The surface covered by the binder lay on the small subunit of assimilatory nitrite reductase [NAD(P)H] from Planctomycetia, where largely hydrophobic strands were bordered by loops bearing polar and charged side chains.

Target sequence: MTATVTRVQLCTLDDLPTGLGRAFEVGGRPIAVFLGREGQVFAVDGKCPHKSGPLADGMLIGEQVVCPLHAFRFDGTSGACDQESVCGIQAYATEVRDGTVFVTVPLS

Starting minibinder, 74 residues: RRELEEARRKFWELSKEIYVRFGLKNERAYEIIKDFLREVSEAEEDGEVSDEEKIRNYKNKIEELEELMKEAEQ

The predicted pose of the binder on its target:
């Protein structure tokens, strides 16, 4: 059996403000995409598991996405929260080719 | 409750403004924002911190951020 995923073109690097996020919807799935100070791109669930905070309105501090509601921090690669009482989020693989940003998401 | 949510919102908005305007290139501002964000998230998780204490902590940090903004604008 083969895992089913799709690779989706989202934007260019110029569309991403450094240290901040942009909201996307991929097949009905809210996704927040961030660009780091060192050029890293992170893609994660668009909603925080704590009260559904809009992660795209957050900040990227180092490699952690910080939720705007209660400042919970999620690793941009693994999605793990550094607070024990808060569930992690899904992180998605990203690729940048010729300045274009792609994300790989599971088919429903 | 209303007062706590207002303090949270004001702290976040001021932190983000400083981060965007200064923290991406100014390591002192960046480190202050990073530390304050960590401190508030830890207090939010801690069941021993009352709402009144959280409000006081947010307001103290807001005052410090307002001073940082003034210094950075000079």
């Amino acid at each position: 059996m083969t895992a089913t995923v799709t690779r989706v073109q989202l934007c260019t690097l110029d569309d991403l403000p450094t240290g901040l996020g942009r909201a996307f919807e991929v097949g009905g799935r809210p996704i927040a995409v961030f660009l780091g100070r060192e050029g890293q791109v992170f893609a994660v669930d668009g909603k925080c598991p704590h009260k559904s905070g809009p992660l795209a309105d957050g900040m990227l501090i180092g490699e952690q996405v910080v939720c705007p509601l209660h400042a919970f921090r999620f690793d941009g690669t693994s999605g793990a929260c550094d607070q024990e009482s808060v569930c992690g989020i899904q992180a998605y693989a990203t690729e940048v080719r010729d300045g274009t940003v792609f994300v790989t998401v599971p088919l429903s | 409750r209303r007062e706590l949510e207002e303090a949270r919102r004001k702290f976040w908005e001021l932190s983000k403004e400083i981060y965007v305007r200064f923290g991406l290139k100014n390591e002192r501002a960046y480190e202050i924002i990073k530390d304050f964000l960590r401190e508030v998230s830890e207090a939010e998780e801690d069941g021993e911190v009352s709402d009144e204490e959280k409000i006081r902590n947010y307001k103290n940090k807001i005052e410090e951020l307002e001073e940082l903004m003034k210094e950075a604008e000079q």

The binder's first two helices lay across the target's Leu20, Met59, Ile61 and Val66, reaching Arg37 on one side and His70, Phe72 and Gln83 on the other. Binding was never measured, and every structure and outcome described here was computed.

## Mutant 1: positions 12 and 27

Trp12 to Phe with Glu27 to Asp gave a predicted gain of affinity over the start, and both were carried forward. The smaller ring on helix 1 kept the target's Met59, Cys67 and Pro68 but gave up Gly58 and Val66. On helix 2, Asp27 preserved the salt bridge to target Arg37. Neither mutation could be credited separately.

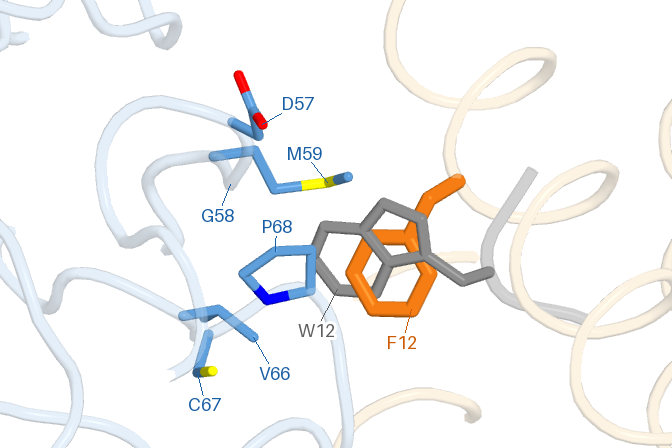
Trp12 to Phe, with the old side chain gray, the new one orange, and target residues including Met59 and Pro68 blue. Here and below, any dashes link polar atoms that lie close in one sampled model; a bond that most other predictions lack is treated as absent in the text.

## Mutant 2: positions 38 and 41

For Arg38 to Val with Ser41 to Val, predicted affinity fell below that of the best design so far. Val38 removed a like-charge pairing with target Arg73, but also the packing against it. Val41, lacking a hydroxyl, no longer hydrogen-bonded to target Gln83. These losses on helix 2 may have outweighed any relief from repulsion.

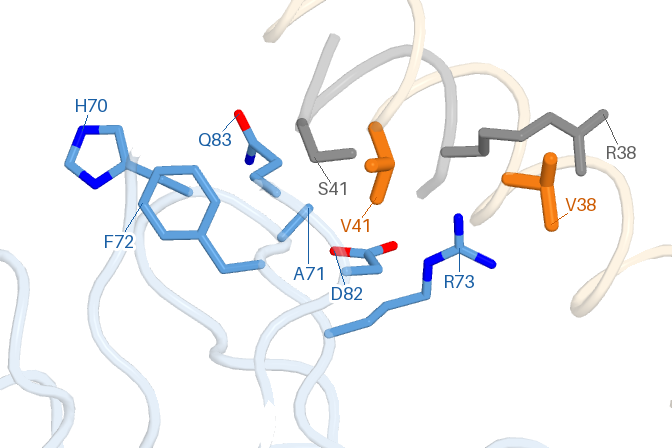
Arg38 to Val and Ser41 to Val beside target Ala71, Arg73 and Gln83.

## Mutant 3: positions 15, 41 and 45

Ser15 to Ala, Ser41 to Gly and Glu45 to Ala left predicted binding about steady and were not kept. Ala15 only grazed target Met59, Gly41 lost most contact with target Ala71 and Phe72, and hydrogen bonds to target Gln83 and Ser85 disappeared. That polar network therefore seemed dispensable.

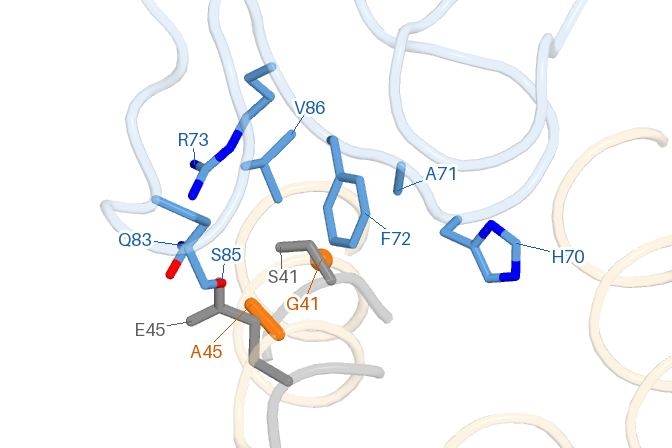
Ser41 to Gly and Glu45 to Ala near target Phe72, Gln83 and Ser85.

## Mutant 4: positions 12 and 30

Phe12 to Trp with Tyr30 to Glu brought a decline in computed affinity. Tryptophan regained the target's Gly58 and Val66, while Glu30 traded a hydrogen bond to the backbone of target Gly62 for a salt bridge with Arg37. The binder's Leu37 also lost hold of target Met59 and Ile61, packing that the new contacts may not have replaced.

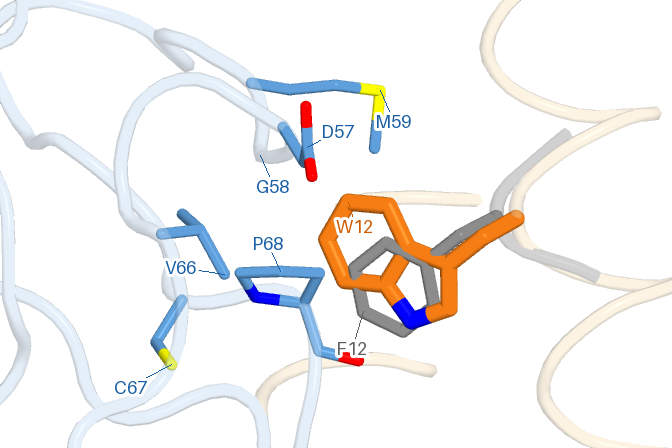
Phe12 to Trp against target Gly58, Met59, Val66 and Pro68.

## Mutant 5: positions 16, 20 and 34

With Lys16 to Asn, Val20 to Ile and Lys34 to Met applied, predicted binding was reduced. The pose shifted, and the shorter Asn16 hydrogen-bonded to the target backbone at Thr18 instead of Asp57. Ile20 met target Thr18 and Arg37, while Met34 only brushed target Ile61, where lysine had packed. The movement obscured each mutation's share.

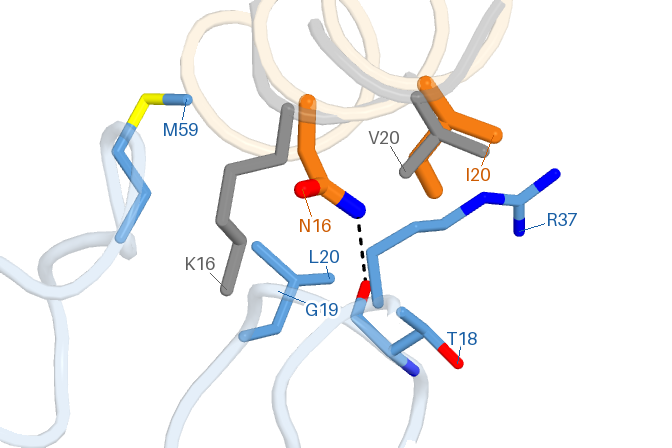
Lys16 to Asn and Val20 to Ile near target Thr18, Leu20 and Arg37, with the old binder laid onto the new pose.

## Mutant 6: position 1

In the Arg1 to Asn mutant, the binder's modelled hold was stronger, making this the best design so far. Neither residue made lasting contact with the target from the amino terminus. A positive charge was removed, but the contacts did not explain the gain.

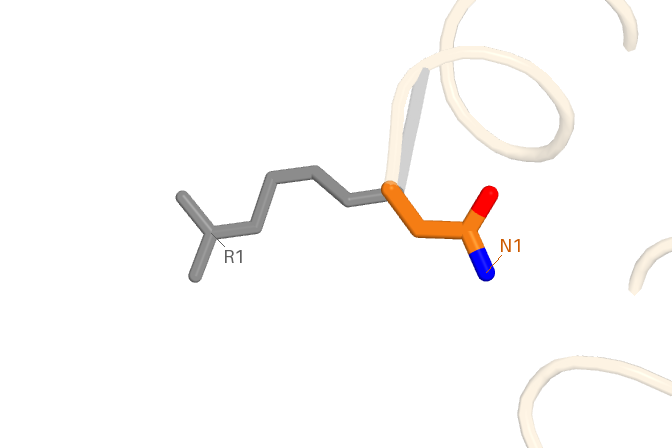
Arg1 to Asn, with no target residue near enough to be drawn.

## Mutant 7: position 45

For Glu45 to Gly, the predicted outcome was essentially no change in affinity, and glutamate stayed. Glycine surrendered a hydrogen bond and packing with target Gln83, again suggesting that this edge of the interface contributed little.

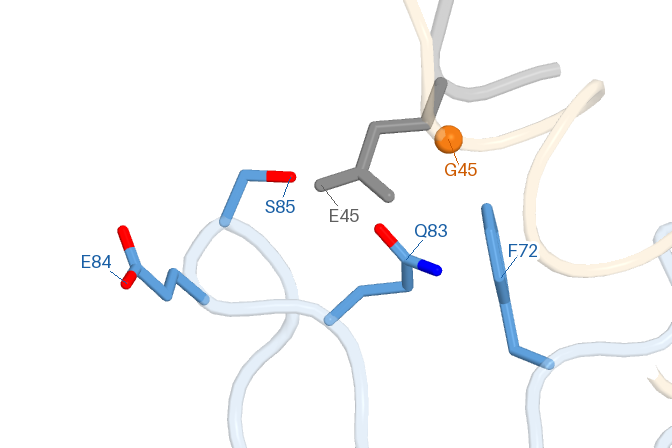
Glu45 to Gly beside target Phe72 and Gln83.

## Mutant 8: positions 15, 16 and 33

For Ser15 to Asp, Lys16 to Phe and Ile33 to Val, predicted affinity fell steeply. Previously, Ser15 had rested on target Met59, Lys16 had hydrogen-bonded to the backbone of target Asp57, and Ile33 had skimmed the surface. Phenylalanine could not supply that bond, but no reliable placement emerged from which to judge the cause.

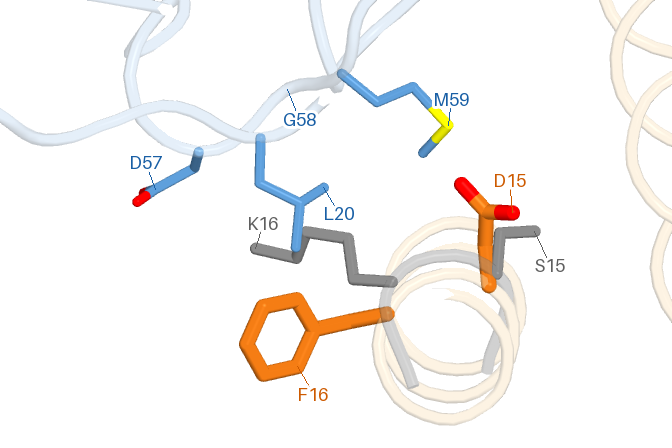
Ser15 to Asp and Lys16 to Phe, laid onto the earlier pose near target Asp57 and Met59.

## Mutant 9: position 44

After Glu44 to Ser, modelled binding deteriorated. Glutamate had stretched from helix 2 along the target's His70 and Phe72, whereas serine reached only His70. The length of the side chain probably mattered, since glutamate's methylene groups offered a packing surface.

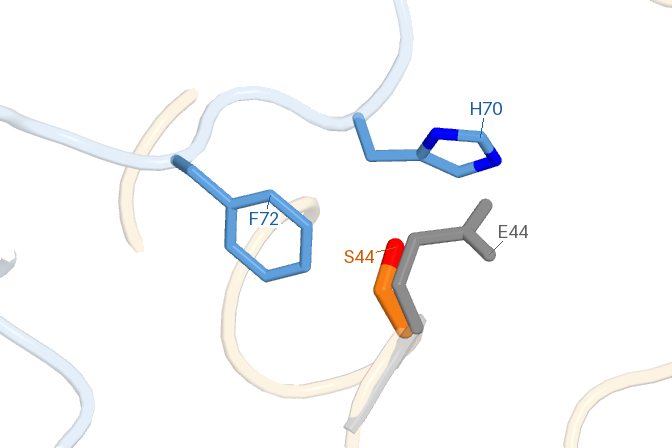
Glu44 to Ser facing target His70 and Phe72.

## Mutant 10: positions 15, 24 and 41

Ser15 to Ala, Leu24 to Asp and Ser41 to Ala produced a decline in predicted affinity. Both alanines preserved the serines' contacts. Asp24 gained a backbone hydrogen bond with target Arg37 but lost leucine's packing on Thr18, making it the likeliest, though unproven, cause.

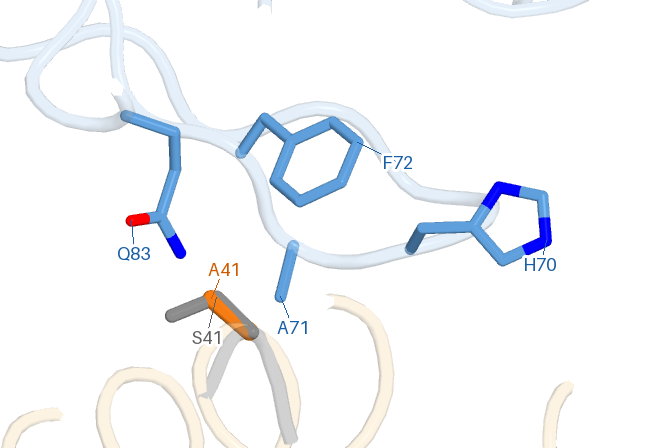
Ser41 to Ala beside target Ala71, Phe72 and Gln83.

## Mutant 11: position 33

With Ile33 to Ala applied, binding was predicted to be greatly reduced. Isoleucine had only grazed the target's Met59 and Ile61, and alanine made no persistent contact. So large an effect suggested that Ile33 supported the binder's own helical packing, and through it the binding face.

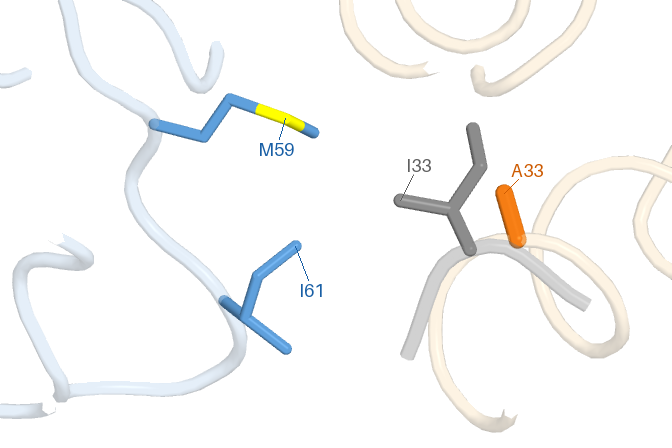
Ile33 to Ala near target Met59 and Ile61.

## Mutant 12: position 12

In the Phe12 to Leu mutant, the computed hold on the target was far weaker. The ring had covered the target's Met59, Cys67 and Pro68, while leucine lay against Leu69 instead. Hydrophobicity alone seemed insufficient for a patch better matched by a broad aromatic face.

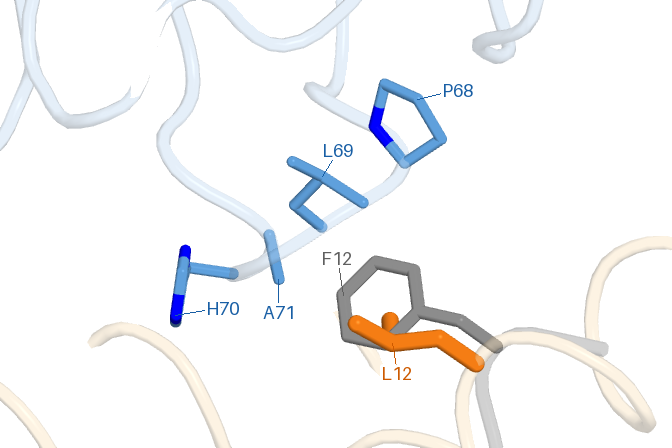
Phe12 to Leu near target Pro68 and Leu69, with the old binder laid onto the new pose.

## Mutant 13: positions 42 and 44

Glu42 to Asp with Glu44 to Asp gave a predicted loss of affinity. Asp42 turned a glancing contact with target Gln83 into a hydrogen bond, but Asp44, like serine before it, kept target His70 and lost Phe72. With charge conserved, reach at position 44 was again a plausible explanation.

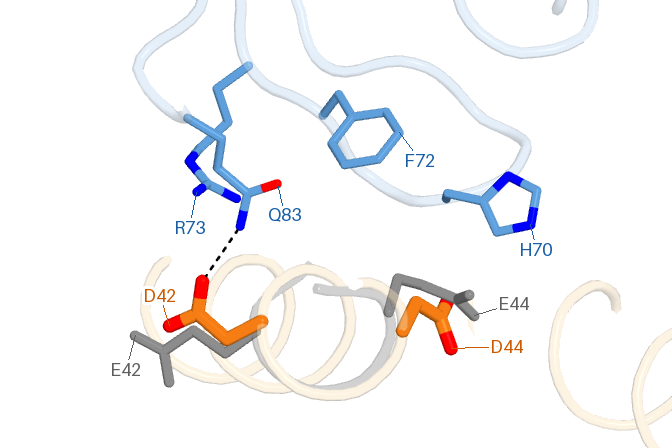
Glu42 to Asp and Glu44 to Asp beside target His70, Phe72 and Gln83.

## Mutant 14: position 16

For Lys16 to Trp, expected affinity dropped sharply, and the binder could not be placed with confidence. Lysine had laid its flexible chain against target Leu20 and hydrogen-bonded to the backbone of Asp57. A bulky, rigid indole presumably could not serve both roles.

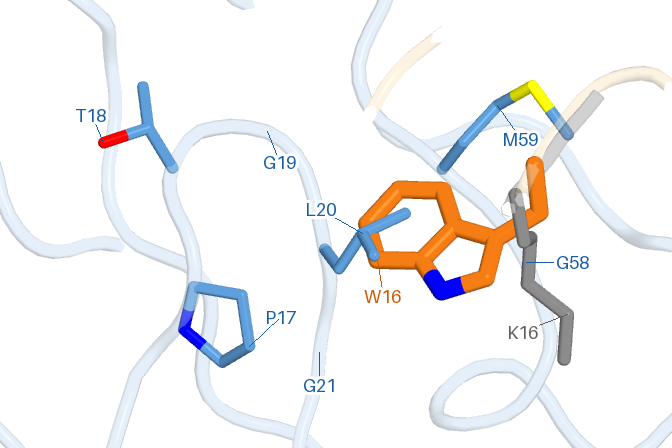
Lys16 to Trp, laid onto the earlier pose near target Leu20, Gly58 and Met59.

## Mutant 15: position 40

After Val40 to Thr, predicted binding deteriorated severely. Both residues packed against target Ala71, although the binder's Glu44 lost target Phe72. Because threonine resembled valine in shape, the likely cost was a hydroxyl placed in nonpolar surroundings.

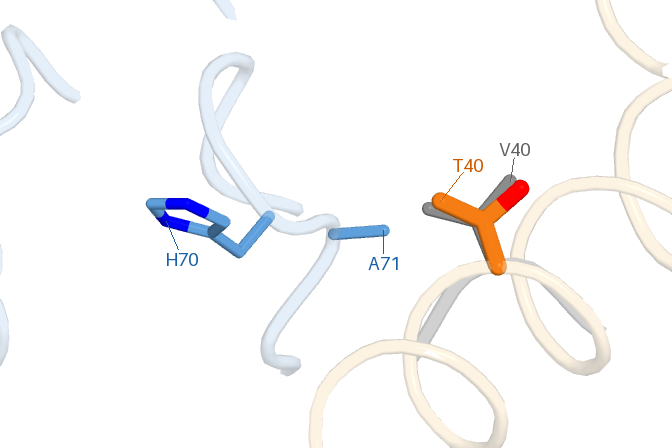
Val40 to Thr beside target His70 and Ala71.

## Mutant 16: positions 24 and 25

Leu24 to Lys with Lys25 to Glu led to a decline in modelled affinity. Lys24 lost leucine's contact with target Thr18 and stayed against Arg37, where a positive charge may have been unwelcome. Position 25 had no stable target contact in either form, though an indirect effect remained possible.

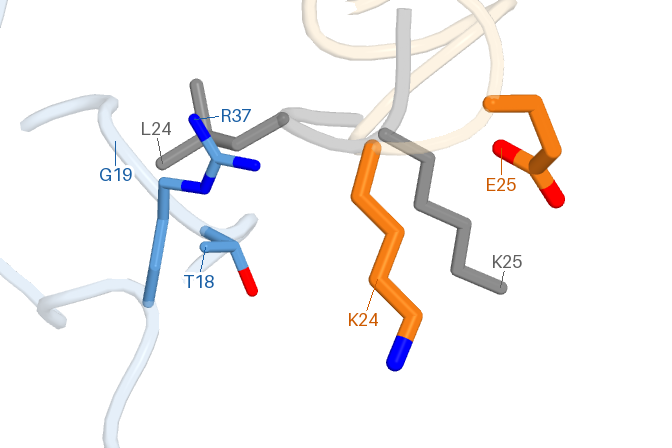
Leu24 to Lys and Lys25 to Glu near target Thr18 and Arg37.

## Mutant 17: positions 12, 45 and 72

With Phe12 to Trp, Glu45 to Gly and Ala72 to Leu applied, predicted binding was enhanced, and all three were carried forward. Tryptophan extended the ring's coverage to target Gly58 and Val66, Gly45 released the hydrogen bond to target Gln83, and Leu72 on helix 3 stayed clear of the target. Since Gly45 alone had been neutral, the gain plausibly involved the larger ring, an indirect effect of Leu72, or both.

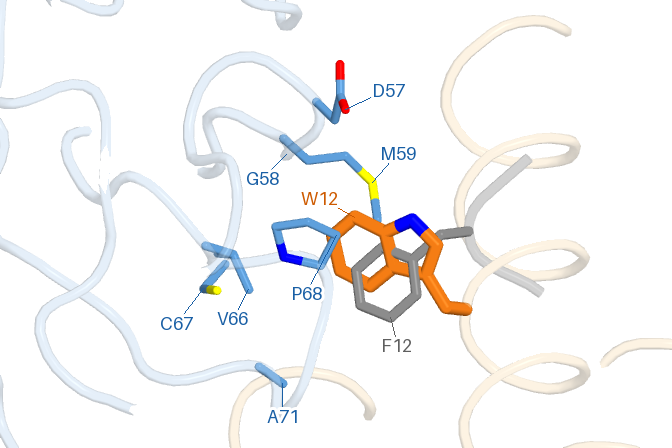
Phe12 to Trp against target Gly58, Met59, Val66 and Pro68.

## Mutant 18: positions 37 and 41

In the mutant combining Leu37 to Val and Ser41 to Phe, the predicted hold was much weaker, with no dependable pose. Leu37 had covered target Met59 and Ile61, and Ser41 had hydrogen-bonded to the backbone of target Ala71. Valine's shorter reach, crowding by phenylalanine, or both could have been responsible.

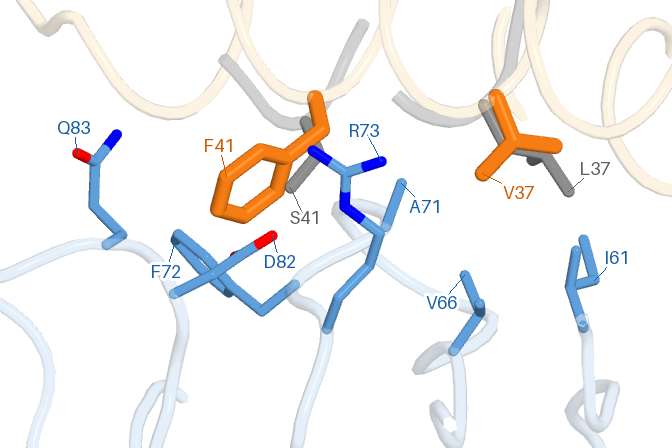
Leu37 to Val and Ser41 to Phe with target Ile61, Ala71 and Arg73.

## Mutant 19: positions 27 and 30

For Asp27 to Leu with Tyr30 to Leu, the predicted outcome was a large loss of affinity. Neither leucine engaged the target. Aspartate's salt bridge to target Arg37 vanished, as did tyrosine's packing there and its hydrogen bond to the backbone of target Gly62. This rim apparently needed polar partners.

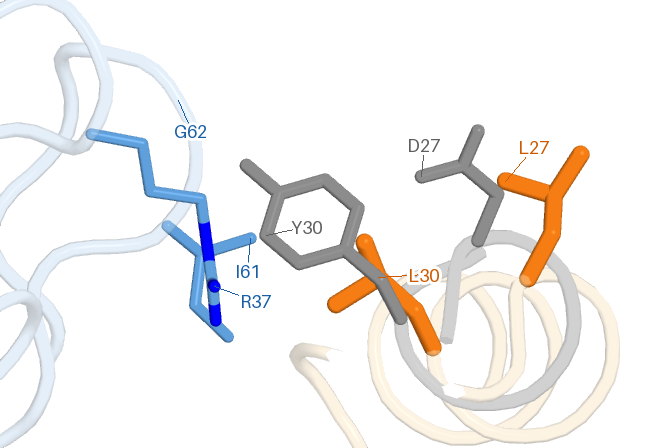
Asp27 to Leu and Tyr30 to Leu near target Arg37, Ile61 and Gly62.

## What the predictions favored

Mutant 17 was the best design overall, with predicted binding far better than the start. It differed by Arg1 to Asn, Glu27 to Asp, Glu45 to Gly and Ala72 to Leu.

Final sequence: NRELEEARRKFWELSKEIYVRFGLKNDRAYEIIKDFLREVSEAEGDGEVSDEEKIRNYKNKIEELEELMKELEQ

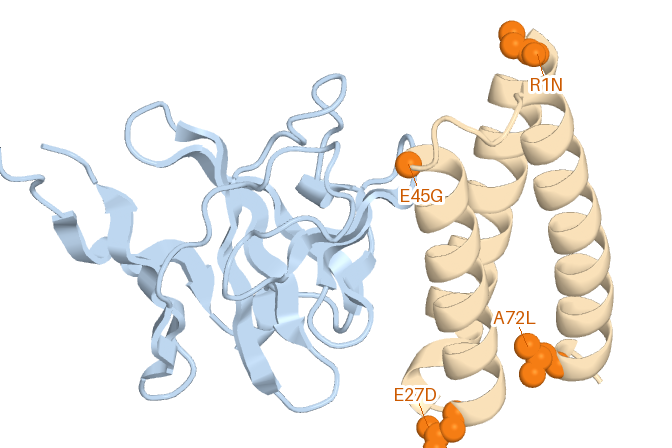
The final complex, with the target pale blue, the binder pale orange, and side chains differing from the start as orange spheres.

The predictions favored an aromatic residue at binder position 12, joined by Tyr19 and Leu37 over the hydrophobic strands around target Met59. They also favored nonpolar Ile33 and Val40, despite their modest contact with the target. Around this center they preferred a slender Lys16 reaching the backbone of target Asp57, and a Glu44 long enough to span target His70 and Phe72. Asn1 helped for unexplained reasons, while position 45 tolerated losing its side chain.

Combined mutations pointed, less certainly, to Leu24, an acidic residue at 27 and Tyr30 around target Arg37, and to a small residue at 41. The clearest changes to avoid were removing the ring at 12, adding aromatic bulk at 16, truncating 33 or 44, and making 40 polar.